# Reshaping a minibinder against a bacterial AMP-binding enzyme

The target was an AMP-binding enzyme from Providencia vermicola, possibly a single domain of it.

Target sequence: MESLLIDHPSIKDVSVVGIPDYLLGEKIKAYIITFSEEILTLQQIRKYLLDKSVVWHKLPDQIEVVSSFEYTLVGKINKKAIR

Starting binder, 71 residues: GPADESPAGLLAELIRLKKTGKDFEAARRIVARLRDSAHALSPADRRVLDYFIPEFDFLEEALEEIKERNQ

This is the structural model for those sequences.
């Protein structure tokens, strides 16, 4: 999924992680760094992935646009776009 | 085991289908049936259904658009 997302024209960098969820046990969340102040929505990303034949249960359940990965992810991603 | 047709049983099957990713059409039909019987769900179960309703509305529309584009 990360390789498909990195090919999206608005996405500079991406990290996909599993997050605990009381209902599903685990949800899929994508942390995204964009090239600009462009608004990128969950449904745009999900439609992009569906068009690339990603199956419905593998789609991200959440996205979060961030400036760097170090401050938003613990133990899974230690990447830093800035600093 | 055999399918549980109660609202709570249908909700449990919907959660299972989401986790396994099998049979999107079966999951879609379960959501449709639960819309008609949502009043029979506990408040907690109703919150679960409220998560799935917009998900399936989006998925149905997006998949139909992709199908039409491929015509």

The site on the target combined hydrophobic side chains, L23 and L24 in a loop and L50 and W56 in helices, with charged neighbours such as R46, K47, D51 and D61. The binder met it with three helices. All structures and binding effects described here were computed, not measured.

Each candidate was built on the working design, the best so far, and its swaps were carried forward only if it did better. Residues belong to the binder unless marked as the target's.

## 1. E65R

In helix 3, E65 formed a salt bridge with target K47. Arginine here was predicted to weaken binding. The binder could no longer be placed reliably, possibly because the swap turned attraction to the lysine into repulsion.

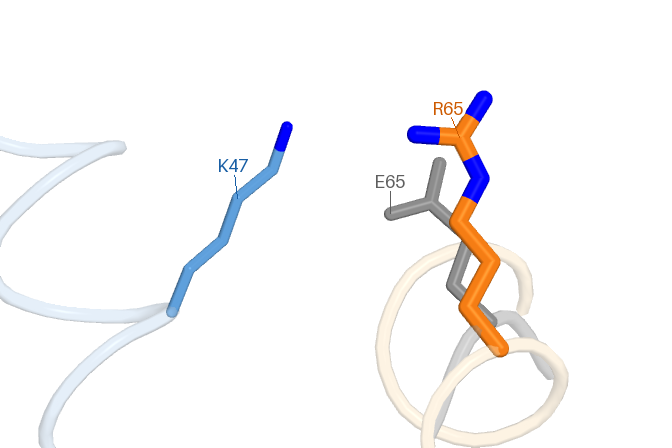
E65R beside target K47, with the old side chain in gray, the new in orange and the target in blue. Only one of the repeated predictions is pictured each time, with dashes for its possible hydrogen bonds; the text follows the consensus of the predictions, so the two can differ.

## 2. E64P

E64, also in helix 3, had no lasting contact with the target. The proline candidate underperformed in silico, and its position was uncertain. Proline lacks the backbone hydrogen-bond donor a helix needs, so it may have distorted this binding helix.

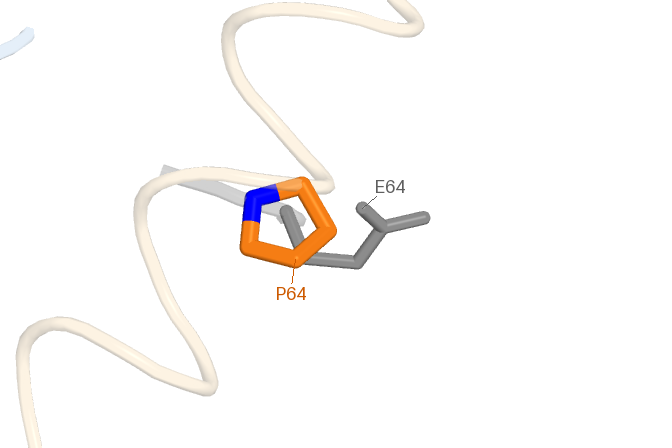
E64P, with no target residue near enough to draw.

## 3. G21S + F24L + I66K

Loop residue G21 made a backbone hydrogen bond to target W56, which F24 in helix 2 also touched. I66 in helix 3 lay against target L50 and D51. The result was a predicted loss, with no dependable model of the complex. A less flexible loop or poorer hydrophobic packing could have been responsible.

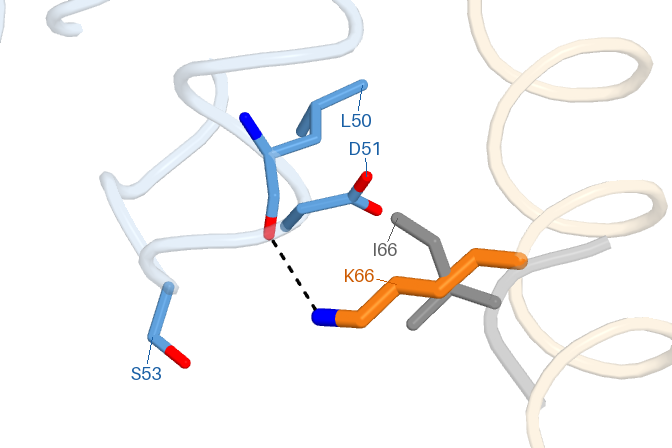
I66K with target L50, D51 and S53.

## 4. I15T + F56Y + F58R

I15 in helix 1 touched target L23. In helix 3, F56 met target W56, and F58 spread across target Q43, R46, K47 and L50. Together the swaps were predicted to weaken binding, and the new contacts were unresolved. All made hydrophobic positions more polar, and F58R put positive charge near basic target residues, but no single cause could be identified.

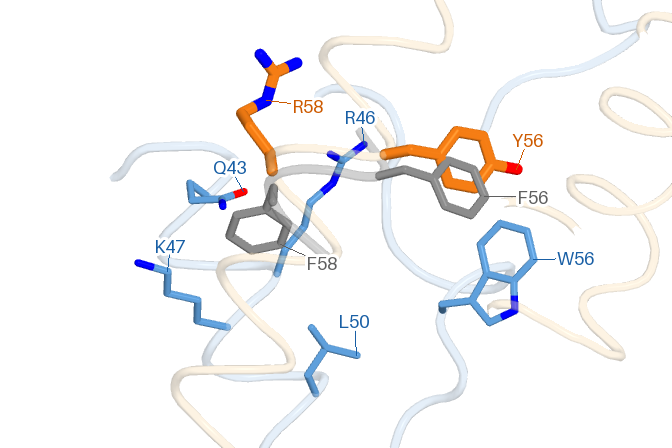
F58R and F56Y among target Q43, R46, K47, L50 and W56.

## 5. L17K + A62R

L17 in helix 1 grazed target W56, as A62 in helix 3 did target L50. This candidate underperformed in silico and gave no trustworthy binding geometry. Long, positively charged side chains may have suited these hydrophobic neighbours poorly, especially with target K47 near position 62.

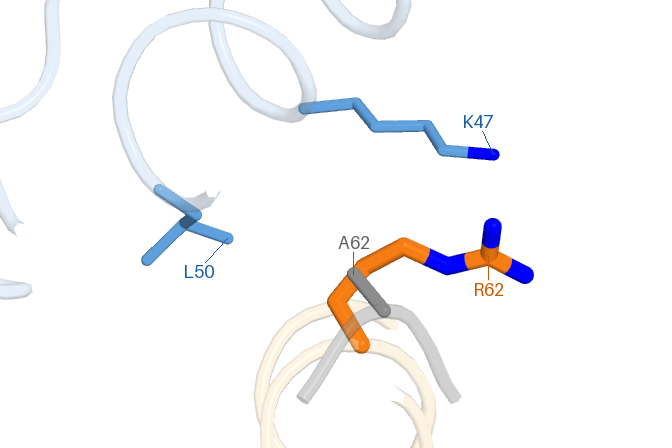
A62R near target K47 and L50.

## 6. K18R + T20E + E55M

In helix 1, K18 rested against target L24 and W56 and formed a salt bridge with target D61, while T20 brushed target H57. E55 in helix 3 paired with the opposite charge of target R46. Predicted binding was essentially unchanged.

R18 kept the lysine's contacts and added a hydrogen bond to the backbone of target E26, as arginine's broad guanidinium group allows. E20 had no stable partner, and M55 gave up the salt bridge for faint contact with target R46 and W56. Gains and losses may have cancelled.

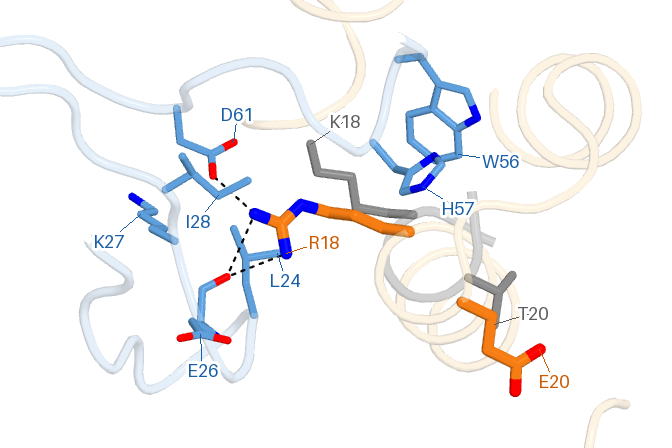
K18R and T20E with target residues including L24, E26, W56, H57 and D61.

## 7. F24A + F58Y + A62V

F24 leaned on target W56, F58 covered target Q43, R46, K47 and L50, and A62 just reached target L50. The predicted loss was large, and the binder's placement was unclear. Removing an aromatic ring beside the target's tryptophan was a plausible cause, although the swaps were not separated here.

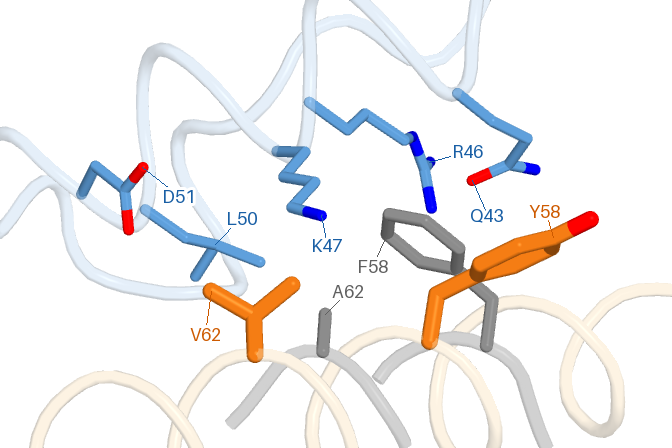
F58Y and A62V facing target Q43, R46, K47, L50 and D51.

## 8. F24W + L63M

F24 contacted target W56, and L63 in helix 3 skimmed target L50. The candidate matched the working design in silico.

W24 still met target W56, and M63 lightly touched target L50 and W56. Elsewhere, Y51 lost its hydrogen bond to target D61, and F58 and L59 came away from target L50. Position 24 seemed to tolerate a larger aromatic ring.

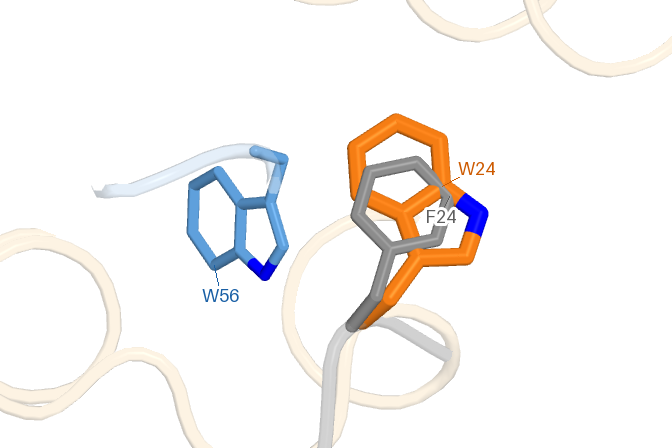
F24W next to target W56.

## 9. A44K

A44 in helix 3 had no consistent partner on the target. Lysine left predicted binding about where it was. K44 reached target Y22, and A62 settled against target K47, but these contacts apparently added little, so the swap was dropped.

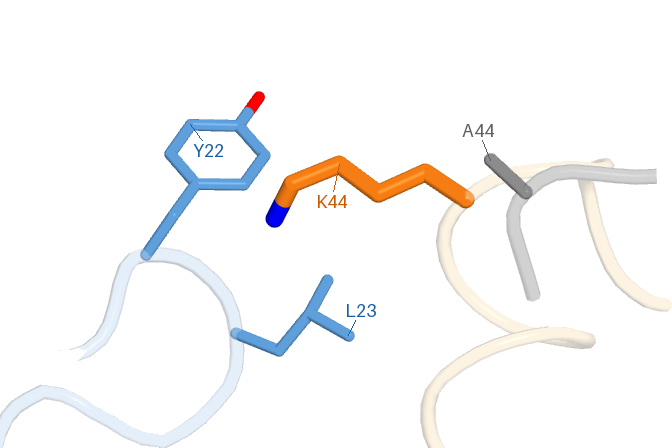
A44K with target Y22 and L23.

## 10. I53Y

I53 in helix 3 also lacked a persistent target contact. Tyrosine brought a predicted loss and an ill-defined complex. The contacts did not explain this, though the bulkier ring might have disturbed the binder's own fold.

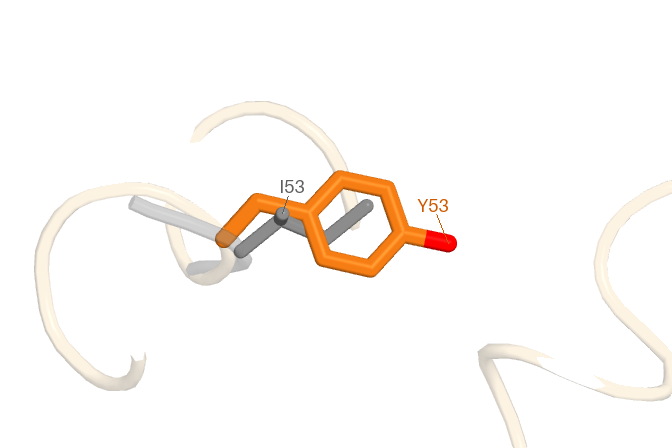
I53Y, with no target residue within drawing distance.

## 11. K19E + E55N

K19 in helix 1 lay along target L24, and E55 held its salt bridge to target R46. The pair underperformed in silico, leaving no reliable structure to inspect. Asparagine offers neither glutamate's charge nor the hydrophobic reach of candidate 6's methionine, but the charge reversal at position 19 could also have mattered.

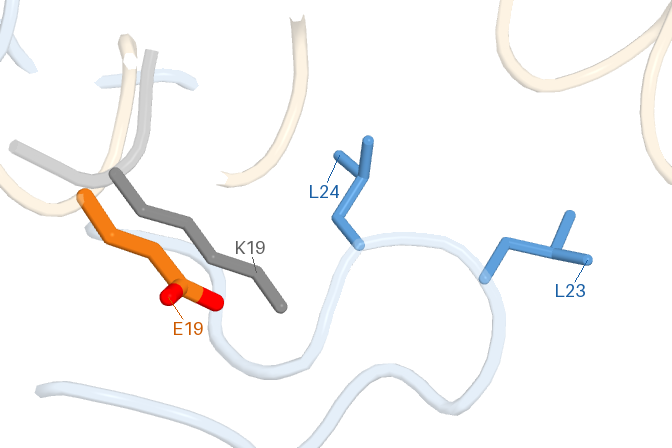
K19E beside target L23 and L24.

## 12. L17M + K18R + E55M

The working design was still the starting sequence. L17 grazed target W56, K18 engaged target L24, W56 and D61, and E55 paired with target R46. The combination was predicted to strengthen binding and became the working design.

M17 now sat against target W56, M55 lay against target R46 and W56, and R18 again added its hydrogen bond to the backbone of target E26. Y51 gained a hydrogen bond to target R46 and packing against target D61, and L63 closed on target L50. Meanwhile F58 withdrew from target R46 and L50, and L59 from target W56.

Flexible methionine can mould itself around a tryptophan ring, which may have helped. Candidate 6 shared K18R and E55M, so the difference pointed to adding L17M, omitting T20E, or both.

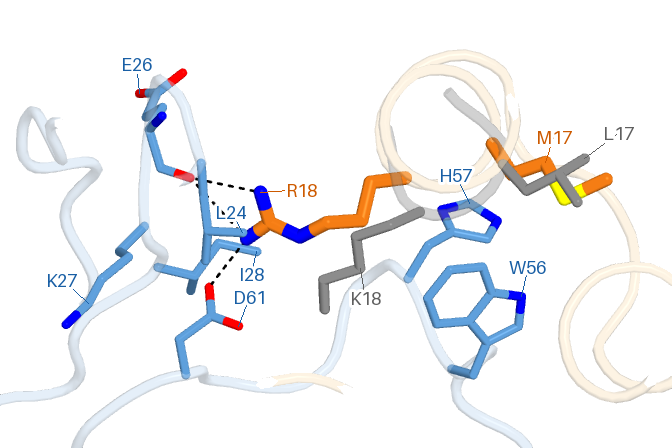
K18R and L17M with target residues including L24, E26, W56 and D61.

## 13. V48A + L59F

In helix 3, V48 touched target L23, and the binder's L59 sat against target L50 and the target's own L59. This candidate underperformed by a wide margin in silico.

A48 scarcely reached target L23. F59 contacted target R46, L50, W56 and L59, but Y51 lost its hydrogen bond to target R46, and M55 parted from target W56. The ring may have crowded its neighbours while alanine left a gap, and either could have been costly.

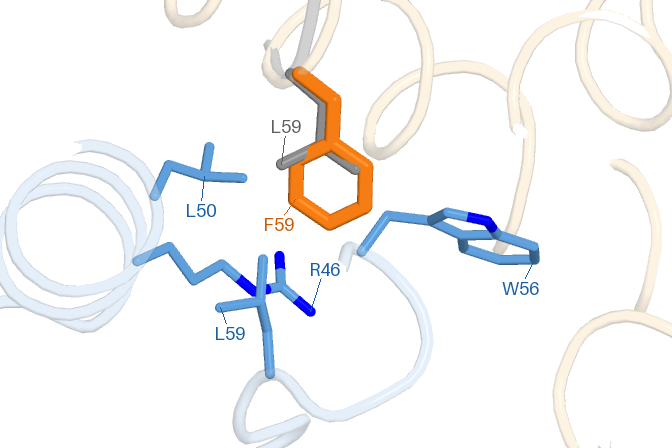
L59F among target R46, L50, W56 and L59.

## 14. L63K

L63 by now rested on target L50. Lysine produced a predicted gain and was carried forward.

K63 kept that contact, and A62 gained one with target K47. Lysine's hydrocarbon stem can cover a leucine while its charged tip stays in water, which may have suited this position. The contacts were an incomplete explanation, since the same A62 contact had appeared without benefit in candidate 9.

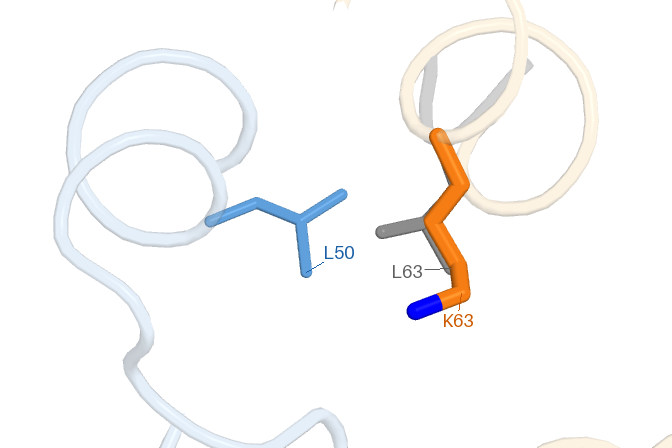
L63K beside target L50.

## 15. A62V

A62 now touched target K47. Valine made no appreciable difference in silico and was not kept, although it reached both target K47 and L50. This tolerance suggested that F24A or F58Y lay behind candidate 7's predicted loss, though the surrounding sequence had since changed.

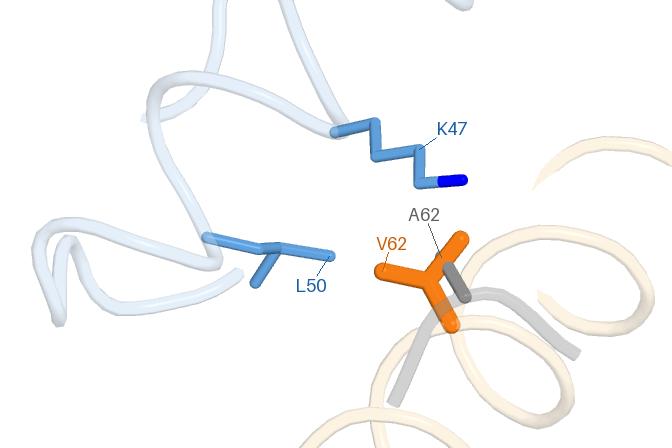
A62V with target K47 and L50.

## 16. F56W

The binder's F56 lay against target W56. Enlarging it to tryptophan was predicted to weaken binding greatly.

The new ring still met target W56, and F58 regained target R46. However, contact was lost between M17 and target W56, binder L59 and target L59, and A62 and target K47. The extra bulk probably pushed the neighbouring surfaces apart.

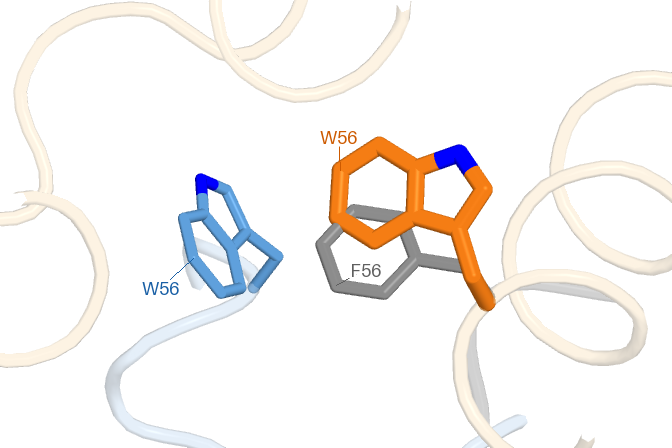
The binder's F56W beside the target's W56.

## 17. I15R + K22G

At this stage I15 only brushed target L23 and L24, while loop residue K22 leaned on target H57. The candidate outperformed the working design in silico, and both swaps were kept.

R15 hydrogen-bonded to the backbone of target L23, and G22 made a backbone hydrogen bond to target W56, while F52 lost contact with target L24. Arginine's reach and glycine's flexibility plausibly enabled the new bonds, but neither swap could be credited alone.

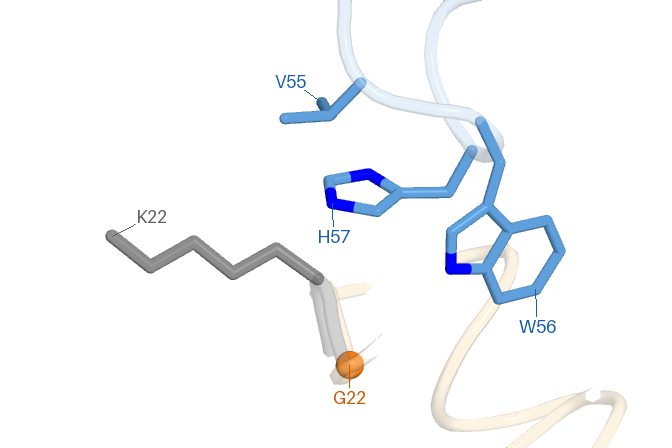
K22G near target V55, W56 and H57.

## What the predictions favored

Candidate 17 was the best overall, carrying I15R + L17M + K18R + K22G + E55M + L63K. It far outperformed the starting binder in silico, and its interface was modelled with confidence.

Final sequence: GPADESPAGLLAELRRMRKTGGDFEAARRIVARLRDSAHALSPADRRVLDYFIPMFDFLEEAKEEIKERNQ

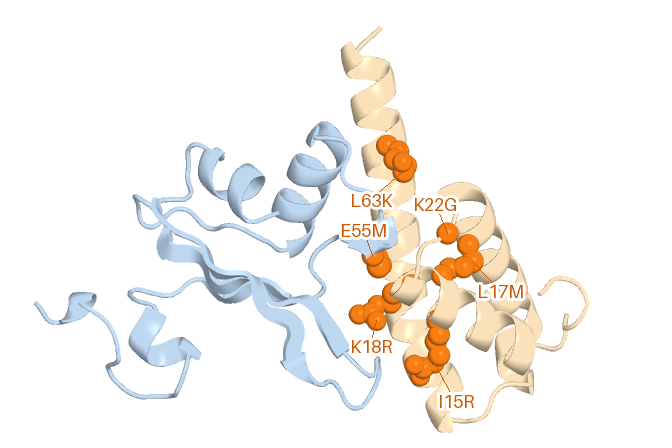
The final complex, with the target in pale blue, the binder in pale orange and side chains changed from the start as orange spheres.

The predictions favored a hydrophobic cradle for target W56, built from M17, aromatic F24 and F56, and small A27. Aliphatic groups covered the target's leucines: V48 met target L23, while L59, I66 and K63 met target L50. Along the target's basic stretch, M55 lay against target R46 and F58 against target Q43 and K47, with alanine or valine acceptable at position 62.

Around this core, the favored polar groups had specific partners. R15 and R18 reached the target's backbone, the backbone of G22 bonded to target W56, and Y51 hydrogen-bonded to target R46 and D61. Opposite charges paired R18 with target D61, E65 with target K47, and R69 with target D51.

The predictions disfavored arginine at position 65, proline at 64, tyrosine at 53 and especially tryptophan at 56. With less certainty, because those swaps came in groups, they also argued against shrinking F24 or V48, enlarging the binder's L59, and placing positive charge at positions 17, 58, 62 or 66.